Interviewer: Let's start with the two chains. The target is TusB, a subunit of the sulfurtransferase complex, from Acinetobacter: MSTLFLIQSDFAATPHILNKLQSLYMQDDFIILMGEAVQFITDAFLQTLNKIYLLETDCDTLMNLDIKNIEIIQYQDFAKLCIQHTRCISLK
The binder is a small helical protein of 93 residues, and its starting sequence is: SKEKVKKILKELLRVLQKFVDAEKNHLTPEAVKLIKKFKKILEKEALSAGELEGKKEKFLKKAKEIAGDDKKAQNFFEGLGVIIDHYINKLKQ

Structure prediction before any mutation:
């Protein structure tokens, strides 16, 4: 059973939250970065992962970044992920 | 069975709450109030698929009025519709 992690921390808290995520993350878990946490997409742990989801509405600050492991999604896709994962953990 | 229906509606509430919490700080007071009313209906009533579809239609009609021309709000309420539709389909099984 995979976990869906929602990373919703503000800018100041996100480094600590990503350390917590690293301790909880299991292979094949799903991660959505949201809000100010999106600014940490270049974090070393996050860049070891195959795929990270971002909402289109949160991506304005990521223009001109060449990041290979992101998938930009709409709210409809987010809704589908919430349906698919009975274990969903919000870190904020 | 009644127990199956109760389980399905409880799961709908859980998933809906997870989705709504993601945008809590960006919802207007009107949207928050509308969503709370819908959740209370789901908590208090044993709904058939047809009844839930009727409640969804009324909810999304009002949500569209609240969203107006705000595309982010429109897309958010469309996501809520996807969640509700999934559980309507489960109630039909």
């Amino acid at each position: 059973m995979s976990t869906l992690f929602l990373i919703q921390s503000d800018f100041a808290a996100t480094p600590h939250i990503l350390n917590k995520l690293q301790s909880l993350y299991m292979q094949d878990d799903f991660i959505i970065l949201m809000g100010e946490a999106v600014q940490f997409i270049t974090d070393a742990f996050l860049q070891t992962l195959n795929k990270i989801y971002l909402l289109e509405t949160d991506c304005d600050t990521l223009m001109n970044l060449d990041i290979k492991n992101i998938e930009i999604i709409q709210y409809q896709d987010f809704a589908k992920l919430c349906i698919q994962h009975t274990r969903c953990i919000s870190l904020k | 069975s009644k127990e199956k229906v109760k389980k399905i509606l409880k799961e709908l509430l859980r998933v809906l709450q997870k989705f709504v919490d993601a945008e809590k700080n960006h919802l207007t007071p009107e949207a928050v109030k509308l969503i709370k009313k819908f959740k209370k209906i789901l908590e208090k009533e044993a709904l058939s698929a047809g009844e839930l579809e009727g409640k969804k239609e009324k909810f999304l009609k009002k949500a569209k009025e609240i969203a107006g021309d705000d595309k982010k709000a429109q897309n958010f309420f469309e996501g809520l519709g996807v969640i509700i539709d999934h559980y309507i389909n489960k109630l039909k099984q």
Where do they meet?

Designer: On the target, mostly along helical residues T57, Y75, Q76, F78, A79, K80, C82 and I83. Strand residues L6, M34, L55 and C88 and loop residues Q8, H85 and T86 complete the site. Much of it is greasy, with polar groups at the edges. The binder's helices 1 and 4 face it. Helix 1 brings V15, K18, F19, A22 and E23; helix 4 brings K72, F76, E78, V82, I83 and H86.

Interviewer: What do the reported effects rest on?

Designer: On how a structure prediction model rates each modelled interface. Structures and outcomes alike are computed, not measured, so real binding remains unknown.

Interviewer: Take F19Y/A73G/N75S, made on the starting design. Does this triple substitution tend to improve or spoil binding?

Designer: In helix 1, the binder's F19 packs against target Y75, F78 and A79. In helix 4, A73 has no steady target contact, and N75 only grazes Q74, Y75 and Q76. The prediction is that the triple tends to improve binding, by a plain margin, so all three substitutions enter the working design. Y19 keeps F19's contacts and adds C82, while S75 now packs against Y75. G73 still touches nothing. Tyrosine keeps the aromatic ring and adds a polar hydroxyl, which may suit this mixed surface, but the three changes can't be credited separately.

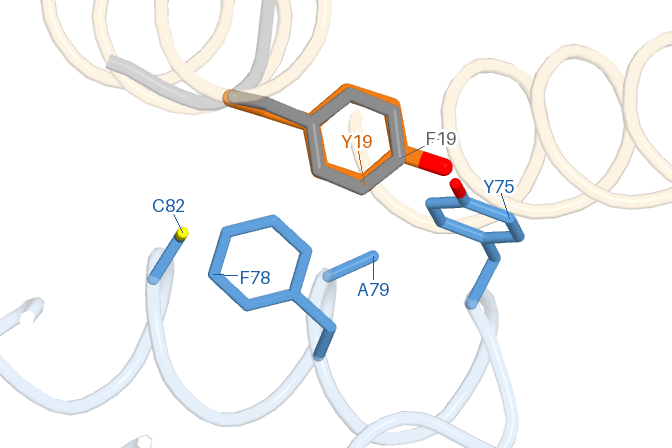
Close-up of F19Y, with the old side chain in gray, the new one in orange and target residues Y75, F78, A79 and C82 in blue. Here and below, any dashes link polar atoms that lie close in one sampled model; the text follows the consensus of the predictions, so the two can differ.

Interviewer: If V32A is made on the working design, do you expect a stronger or a weaker binder?

Designer: V32 sits in helix 2 and has no steady contact with the target. The predicted answer is neither; it is comparable to before, and the working design stays as it is. A32 has no target contact either. Trimming a side chain this far from the interface probably leaves the binding surface alone.

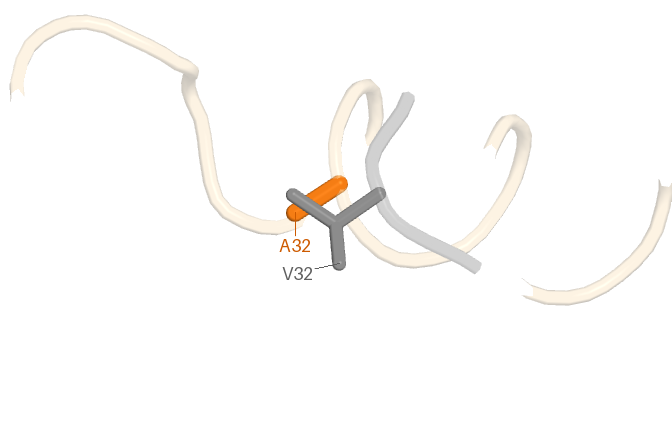
Close-up of V32A, with no target residue close enough to be drawn.

Interviewer: We have to decide which designs to keep. Should the K18I variant bind worse than the working design?

Designer: K18 is a helix 1 residue lying against the target's C88. No, the variant is predicted to bind better, again by a plain margin, and K18I is carried forward. I18 still packs on C88. Elsewhere, the binder's R14 now packs on T86 and A22 on M34, while S75 loses Y75 and E78 loses Q76. A likely reason is that an uncharged, greasy side chain suits the surroundings of C88 better than a charged lysine.

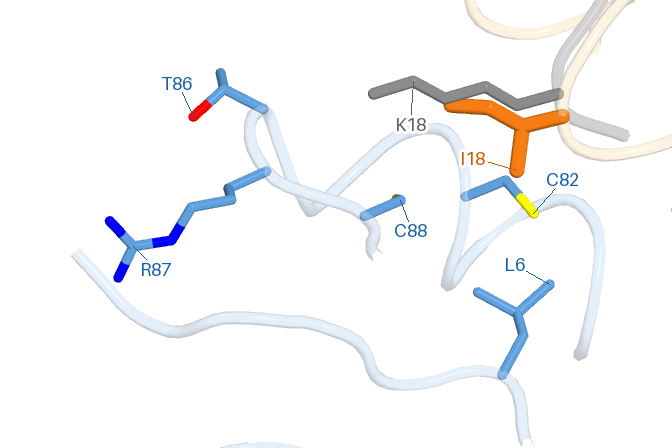
Close-up of K18I, with target residues L6, C82, T86, R87 and C88.

Interviewer: Is Y87F a gain-of-affinity substitution?

Designer: Y87 is near the end of helix 4, without a steady target contact. No, predicted affinity is essentially unchanged, and the substitution isn't adopted. F87 makes no steady contact either, so losing the hydroxyl here probably costs the interface nothing.

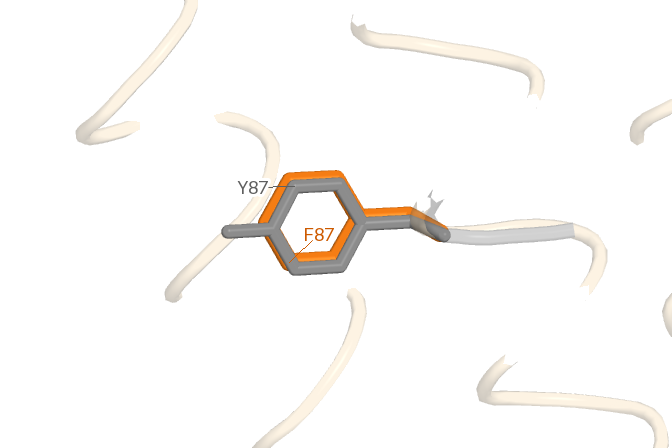
Close-up of Y87F, with no target residue close enough to be drawn.

Interviewer: Here is a statement: L12E/K40R/Y87F would impair recognition of the target. True?

Designer: None of the three original residues, L12 in helix 1, K40 in helix 2 or Y87 in helix 4, steadily touches the target. Not true, by prediction: recognition stays about steady, and the working design doesn't change. The new residues touch nothing on the target. Elsewhere, E78 regains its packing on Q76, and R14 loses a hydrogen bond to the backbone of T86. The set seems to be tolerated because all three positions lie off the interface.

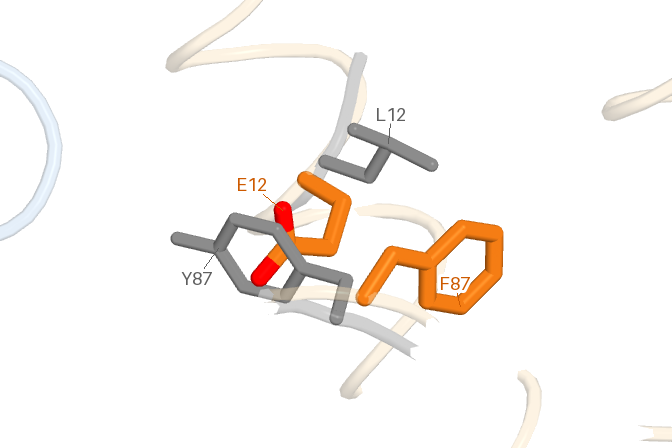
Close-up of Y87F and L12E, with no target residue close enough to be drawn.

Interviewer: What about V15F/Y19Q/I83Q: does it tend to improve binding or spoil it?

Designer: All three positions are in contact. V15 packs on the target's C82 and I83, Y19 on Y75, F78, A79 and C82, and the binder's I83 on A79 and the target's own I83. The set is predicted to spoil binding by a large margin, so it is dropped. The model no longer settles on a trustworthy placement, which means no new contacts can be read. Two glutamines put polar groups where greasy or aromatic ones were, a plausible cause, though V15F could share the blame.

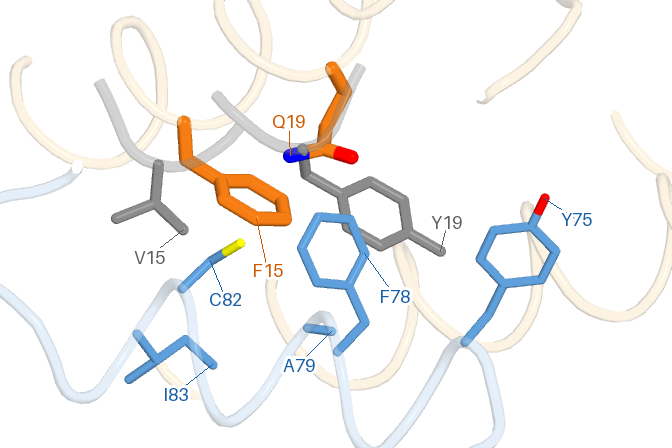
Close-up of Y19Q and V15F, with the variant laid onto the earlier design's pose and target residues Y75, F78, A79, C82 and I83.

Interviewer: If I18A/E23F/H26Y were made, would the result be a stronger or weaker binder?

Designer: These are all in helix 1. I18 packs on C88, E23 packs on Y75 and hydrogen-bonds to it, and H26 has no steady contact. The prediction is weaker, and by a lot, so the working design stands. F23 reaches M34, L55, Y75 and F78, but A18 loses C88 and Y26 touches nothing. Around them, R14 loses T86, Y19 loses Y75 and A22 loses M34, while S75 gains Y75 and V82 gains K80. Alanine may simply be too small to reach C88, but the drop can't be divided among the substitutions.

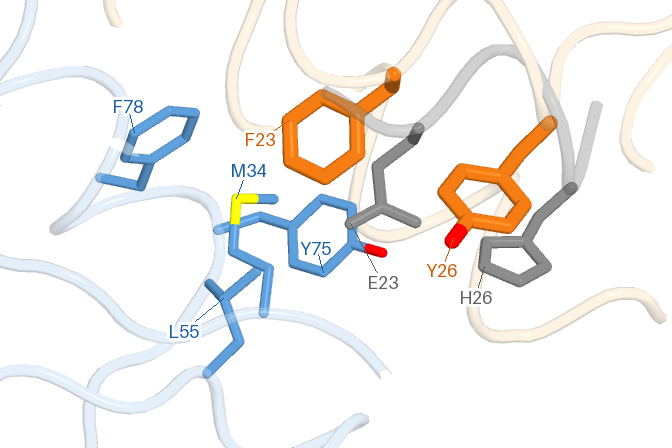
Close-up of E23F and H26Y, with target residues M34, L55, Y75 and F78.

Interviewer: For the keep-or-discard list, should R14N/A22M/F76L bind worse than the working design?

Designer: R14's side chain hydrogen-bonds to the backbone of H85 and T86 and packs on T86. A22 packs on M34 and F78, and its backbone hydrogen-bonds to Q8. F76, in helix 4, packs on Y75. Yes, this set is predicted to be much worse, and it is discarded. N14 has no steady contact and L76 barely meets Y75. M22 touches M34, L55, Y75 and F78 but loses the bond to Q8. S75 and E78 pick up Y75 and Q76. Asparagine is shorter than arginine, which may explain the contact lost at 14; no single change can be held responsible for the whole drop.

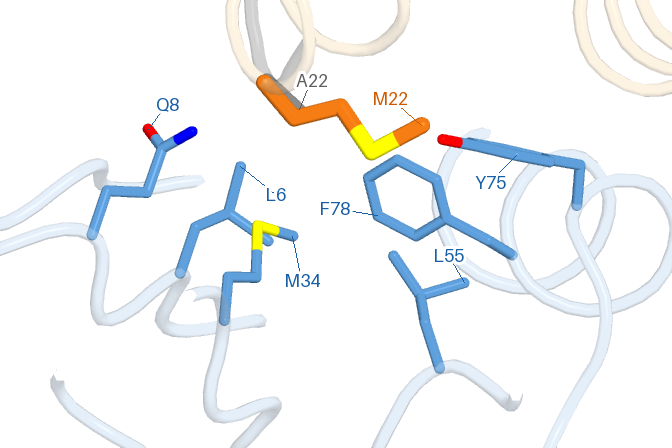
Close-up of A22M, with target residues L6, Q8, M34, L55, Y75 and F78.

Interviewer: Is Y19F/G79A/I83M a gain-of-affinity set?

Designer: Y19 packs on Y75, F78, A79 and C82. In helix 4, G79 brushes Y75, Q76 and A79, and I83 packs on the target's A79 and I83. No, predicted affinity falls sharply, and nothing is adopted. F19 keeps its contacts except C82, A79 of the binder now packs on Y75, M83 holds both of its contacts, and V82 loses the target's A79. These are modest shifts, and they don't really explain so large a drop.

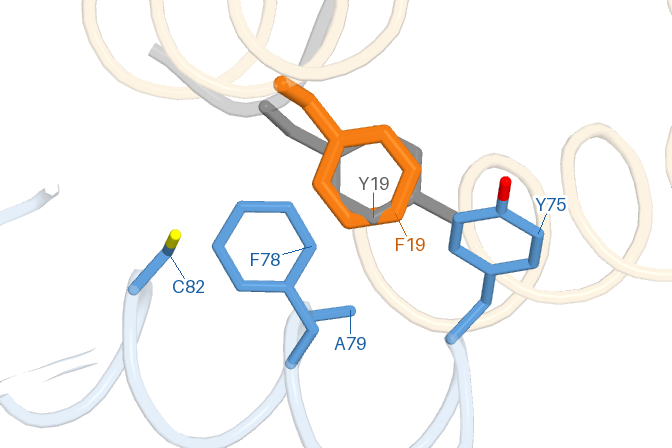
Close-up of Y19F, with target residues Y75, F78, A79 and C82.

Interviewer: Another statement: Y19I on its own would impair recognition. True?

Designer: Y19 is the helix 1 tyrosine spanning Y75, F78, A79 and C82. True, by prediction: recognition would be badly impaired, and tyrosine stays. No reliable placement emerges, so there are no new contacts to describe. Since this is a single substitution, the loss belongs to position 19. Isoleucine is greasy but has no aromatic ring, which is probably what is missed.

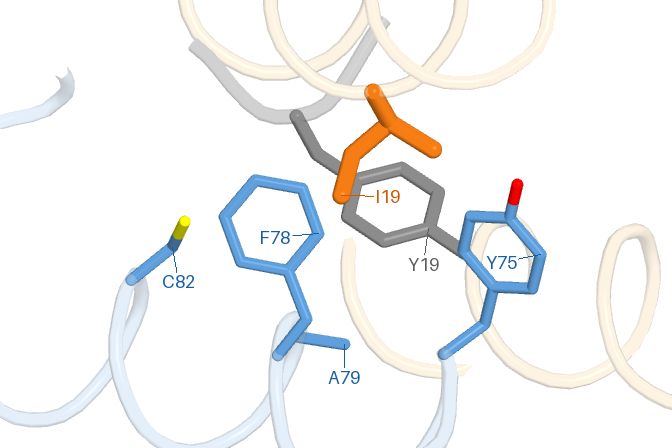
Close-up of Y19I, with target residues Y75, F78, A79 and C82.

Interviewer: Does R14I/E23Y/E51S tend to improve or spoil binding?

Designer: R14 bonds to the backbone of H85 and T86 and packs on T86; E23 packs on Y75 and hydrogen-bonds to it; E51, in helix 3, has no steady contact. The prediction is that the set spoils binding by a large margin, and the working design is kept. I14 has no steady contact, Y23 still packs on Y75 but without the hydrogen bond, and S51 touches nothing. Both altered contact positions lose a charged side chain and its hydrogen bonding, a likely contributor, though their shares can't be separated.

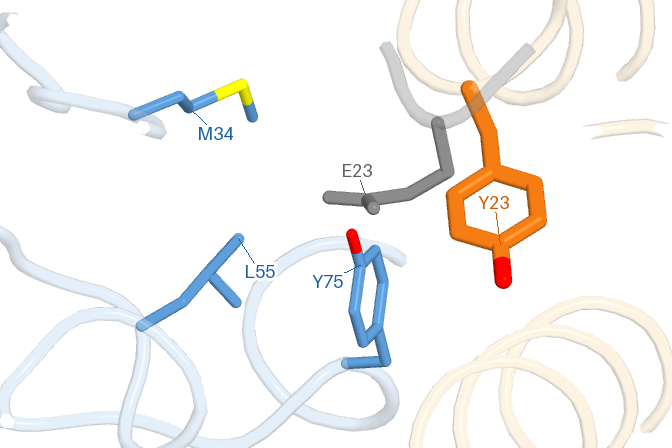
Close-up of E23Y, with target residues M34, L55 and Y75.

Interviewer: And I18A/Y19L/E23F: a stronger binder or a weaker one?

Designer: It alters three neighbors in helix 1: I18 on C88, Y19 on Y75, F78, A79 and C82, and E23 packing on and hydrogen-bonding to Y75. Much weaker, by prediction, so it isn't kept. The model gives no dependable placement from which to read contacts. Leucine, like isoleucine, lacks tyrosine's ring, which may matter, but the other two changes are mixed in.

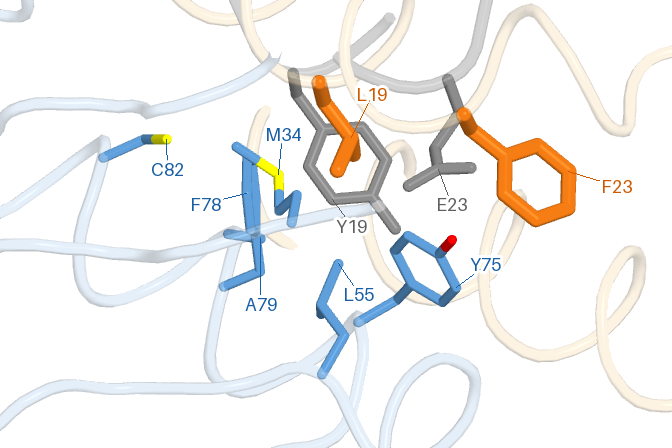
Close-up of Y19L and E23F, with target residues M34, L55, Y75, F78, A79 and C82.

Interviewer: Should the K4R variant bind worse than the working design?

Designer: K4 is near the start of helix 1, with no steady target contact. No, it is predicted to be about the same, and lysine stays. R4 makes no contact either, and the positive charge is preserved. The model does drop R14's bond to the T86 backbone and A22's backbone bond to Q8, so neither bond looks decisive by itself.

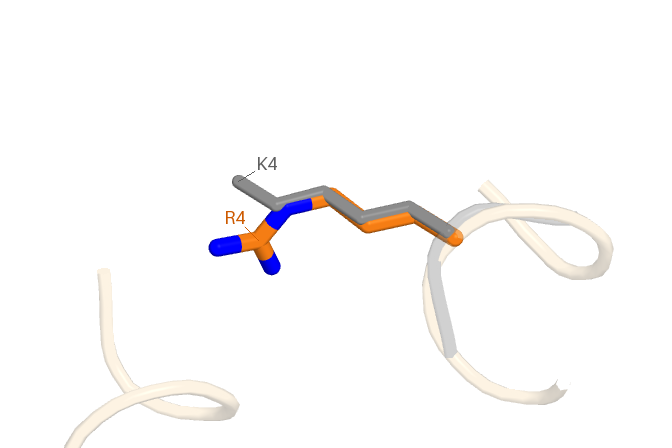
Close-up of K4R, with no target residue close enough to be drawn.

Interviewer: Is K6E a gain-of-affinity substitution?

Designer: K6 is also in helix 1 and also without a steady target contact. No, predicted affinity is about unchanged, and the working design remains. E6 touches nothing on the target. Even a reversal of charge seems harmless here, presumably because the position is away from the interface.

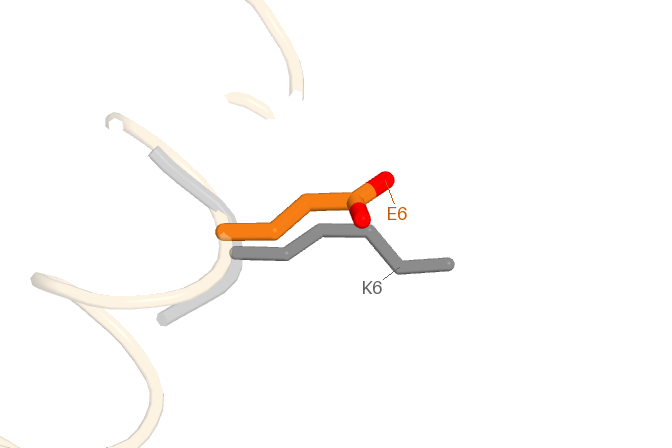
Close-up of K6E, with no target residue close enough to be drawn.

Interviewer: Statement: R14L would impair recognition of the target. True?

Designer: R14 packs on T86 and its side chain hydrogen-bonds to the backbone of H85 and T86. True, by prediction, with a plain loss rather than a collapse, so arginine stays. L14 barely reaches T86. Leucine can't form side-chain hydrogen bonds, which probably accounts for part of the loss.

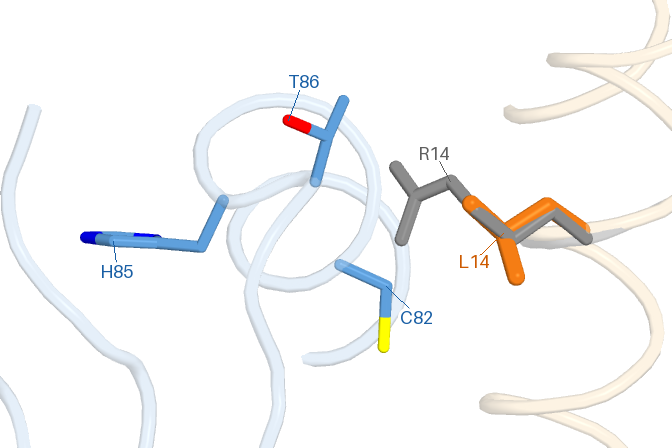
Close-up of R14L, with target residues C82, H85 and T86.

Interviewer: Does A22T/V82S/H86I tend to improve or spoil binding?

Designer: A22 packs on M34 and F78, with its backbone bonded to Q8. In helix 4, V82 packs on Q76 and A79, and H86 on the target's I83. The set is predicted to spoil binding severely, and it is rejected. With no trustworthy placement, new contacts can't be read. Serine is smaller and more polar than valine, a possible factor at 82, but the three effects are inseparable.

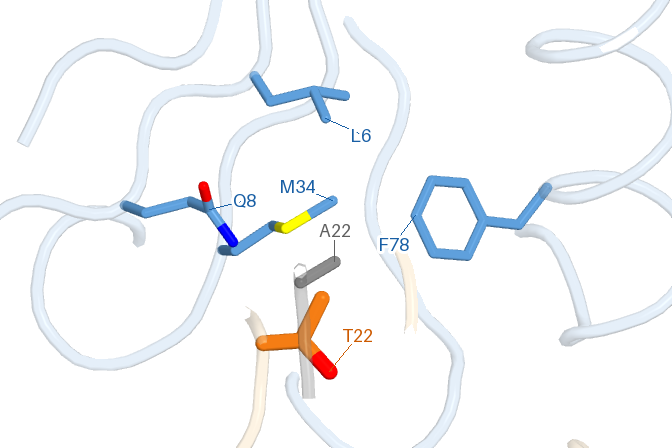
Close-up of A22T, with target residues L6, Q8, M34 and F78.

Interviewer: Which design is the overall best?

Designer: The working design carrying F19Y, A73G, N75S and K18I. It is predicted to be far better than the starting design, with a confidently modelled interface. Its sequence is: SKEKVKKILKELLRVLQIYVDAEKNHLTPEAVKLIKKFKKILEKEALSAGELEGKKEKFLKKAKEIAGDDKKGQSFFEGLGVIIDHYINKLKQ

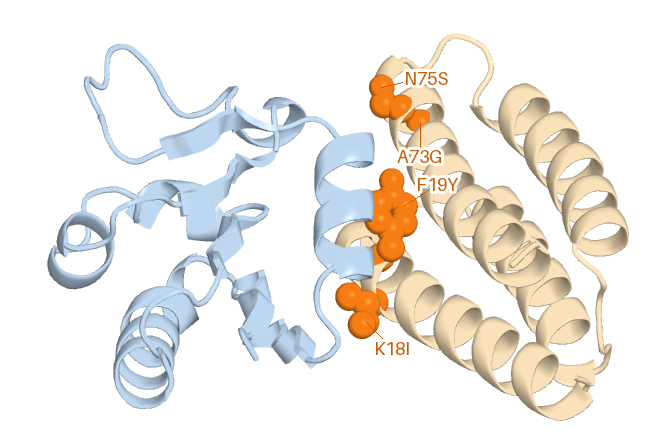
The whole final complex, with the target in pale blue, the binder in pale orange and the side chains that differ from the start as orange spheres.

Interviewer: So what does this target want from a binder?

Designer: The predictions favor a mostly greasy helix 1 with a few well-placed polar groups. Position 19 is the clearest case: it wants an aromatic side chain against Y75, F78, A79 and C82, with tyrosine the best seen. Isoleucine fails there alone, and glutamine and leucine fail in company. Phenylalanine serves in the starting design, but the sets that exchange it with tyrosine also change other residues, so the hydroxyl's own value is unsettled.

Position 18 favors isoleucine over lysine beside C88; alanine appears only in sets that do badly. Position 14 favors arginine near H85 and T86. Leucine is worse there alone, and asparagine and isoleucine occur only in failing sets.

The rest is less certain. Keeping E23 near Y75 looks prudent, since both aromatic replacements sit in failing sets, even where phenylalanine gains contacts. Small A22, and V15, F76, V82, I83 and H86, also look worth keeping, though their substitutions are never tested alone. K72 touches T57 and Y75 but is never varied.

What to avoid, on these predictions, is losing the ring at 19, swapping R14 for a greasy residue, or assuming that more contacts mean better binding. Changes away from the interface, at 4, 6, 32 and 87, are tolerated but bring no predicted gain.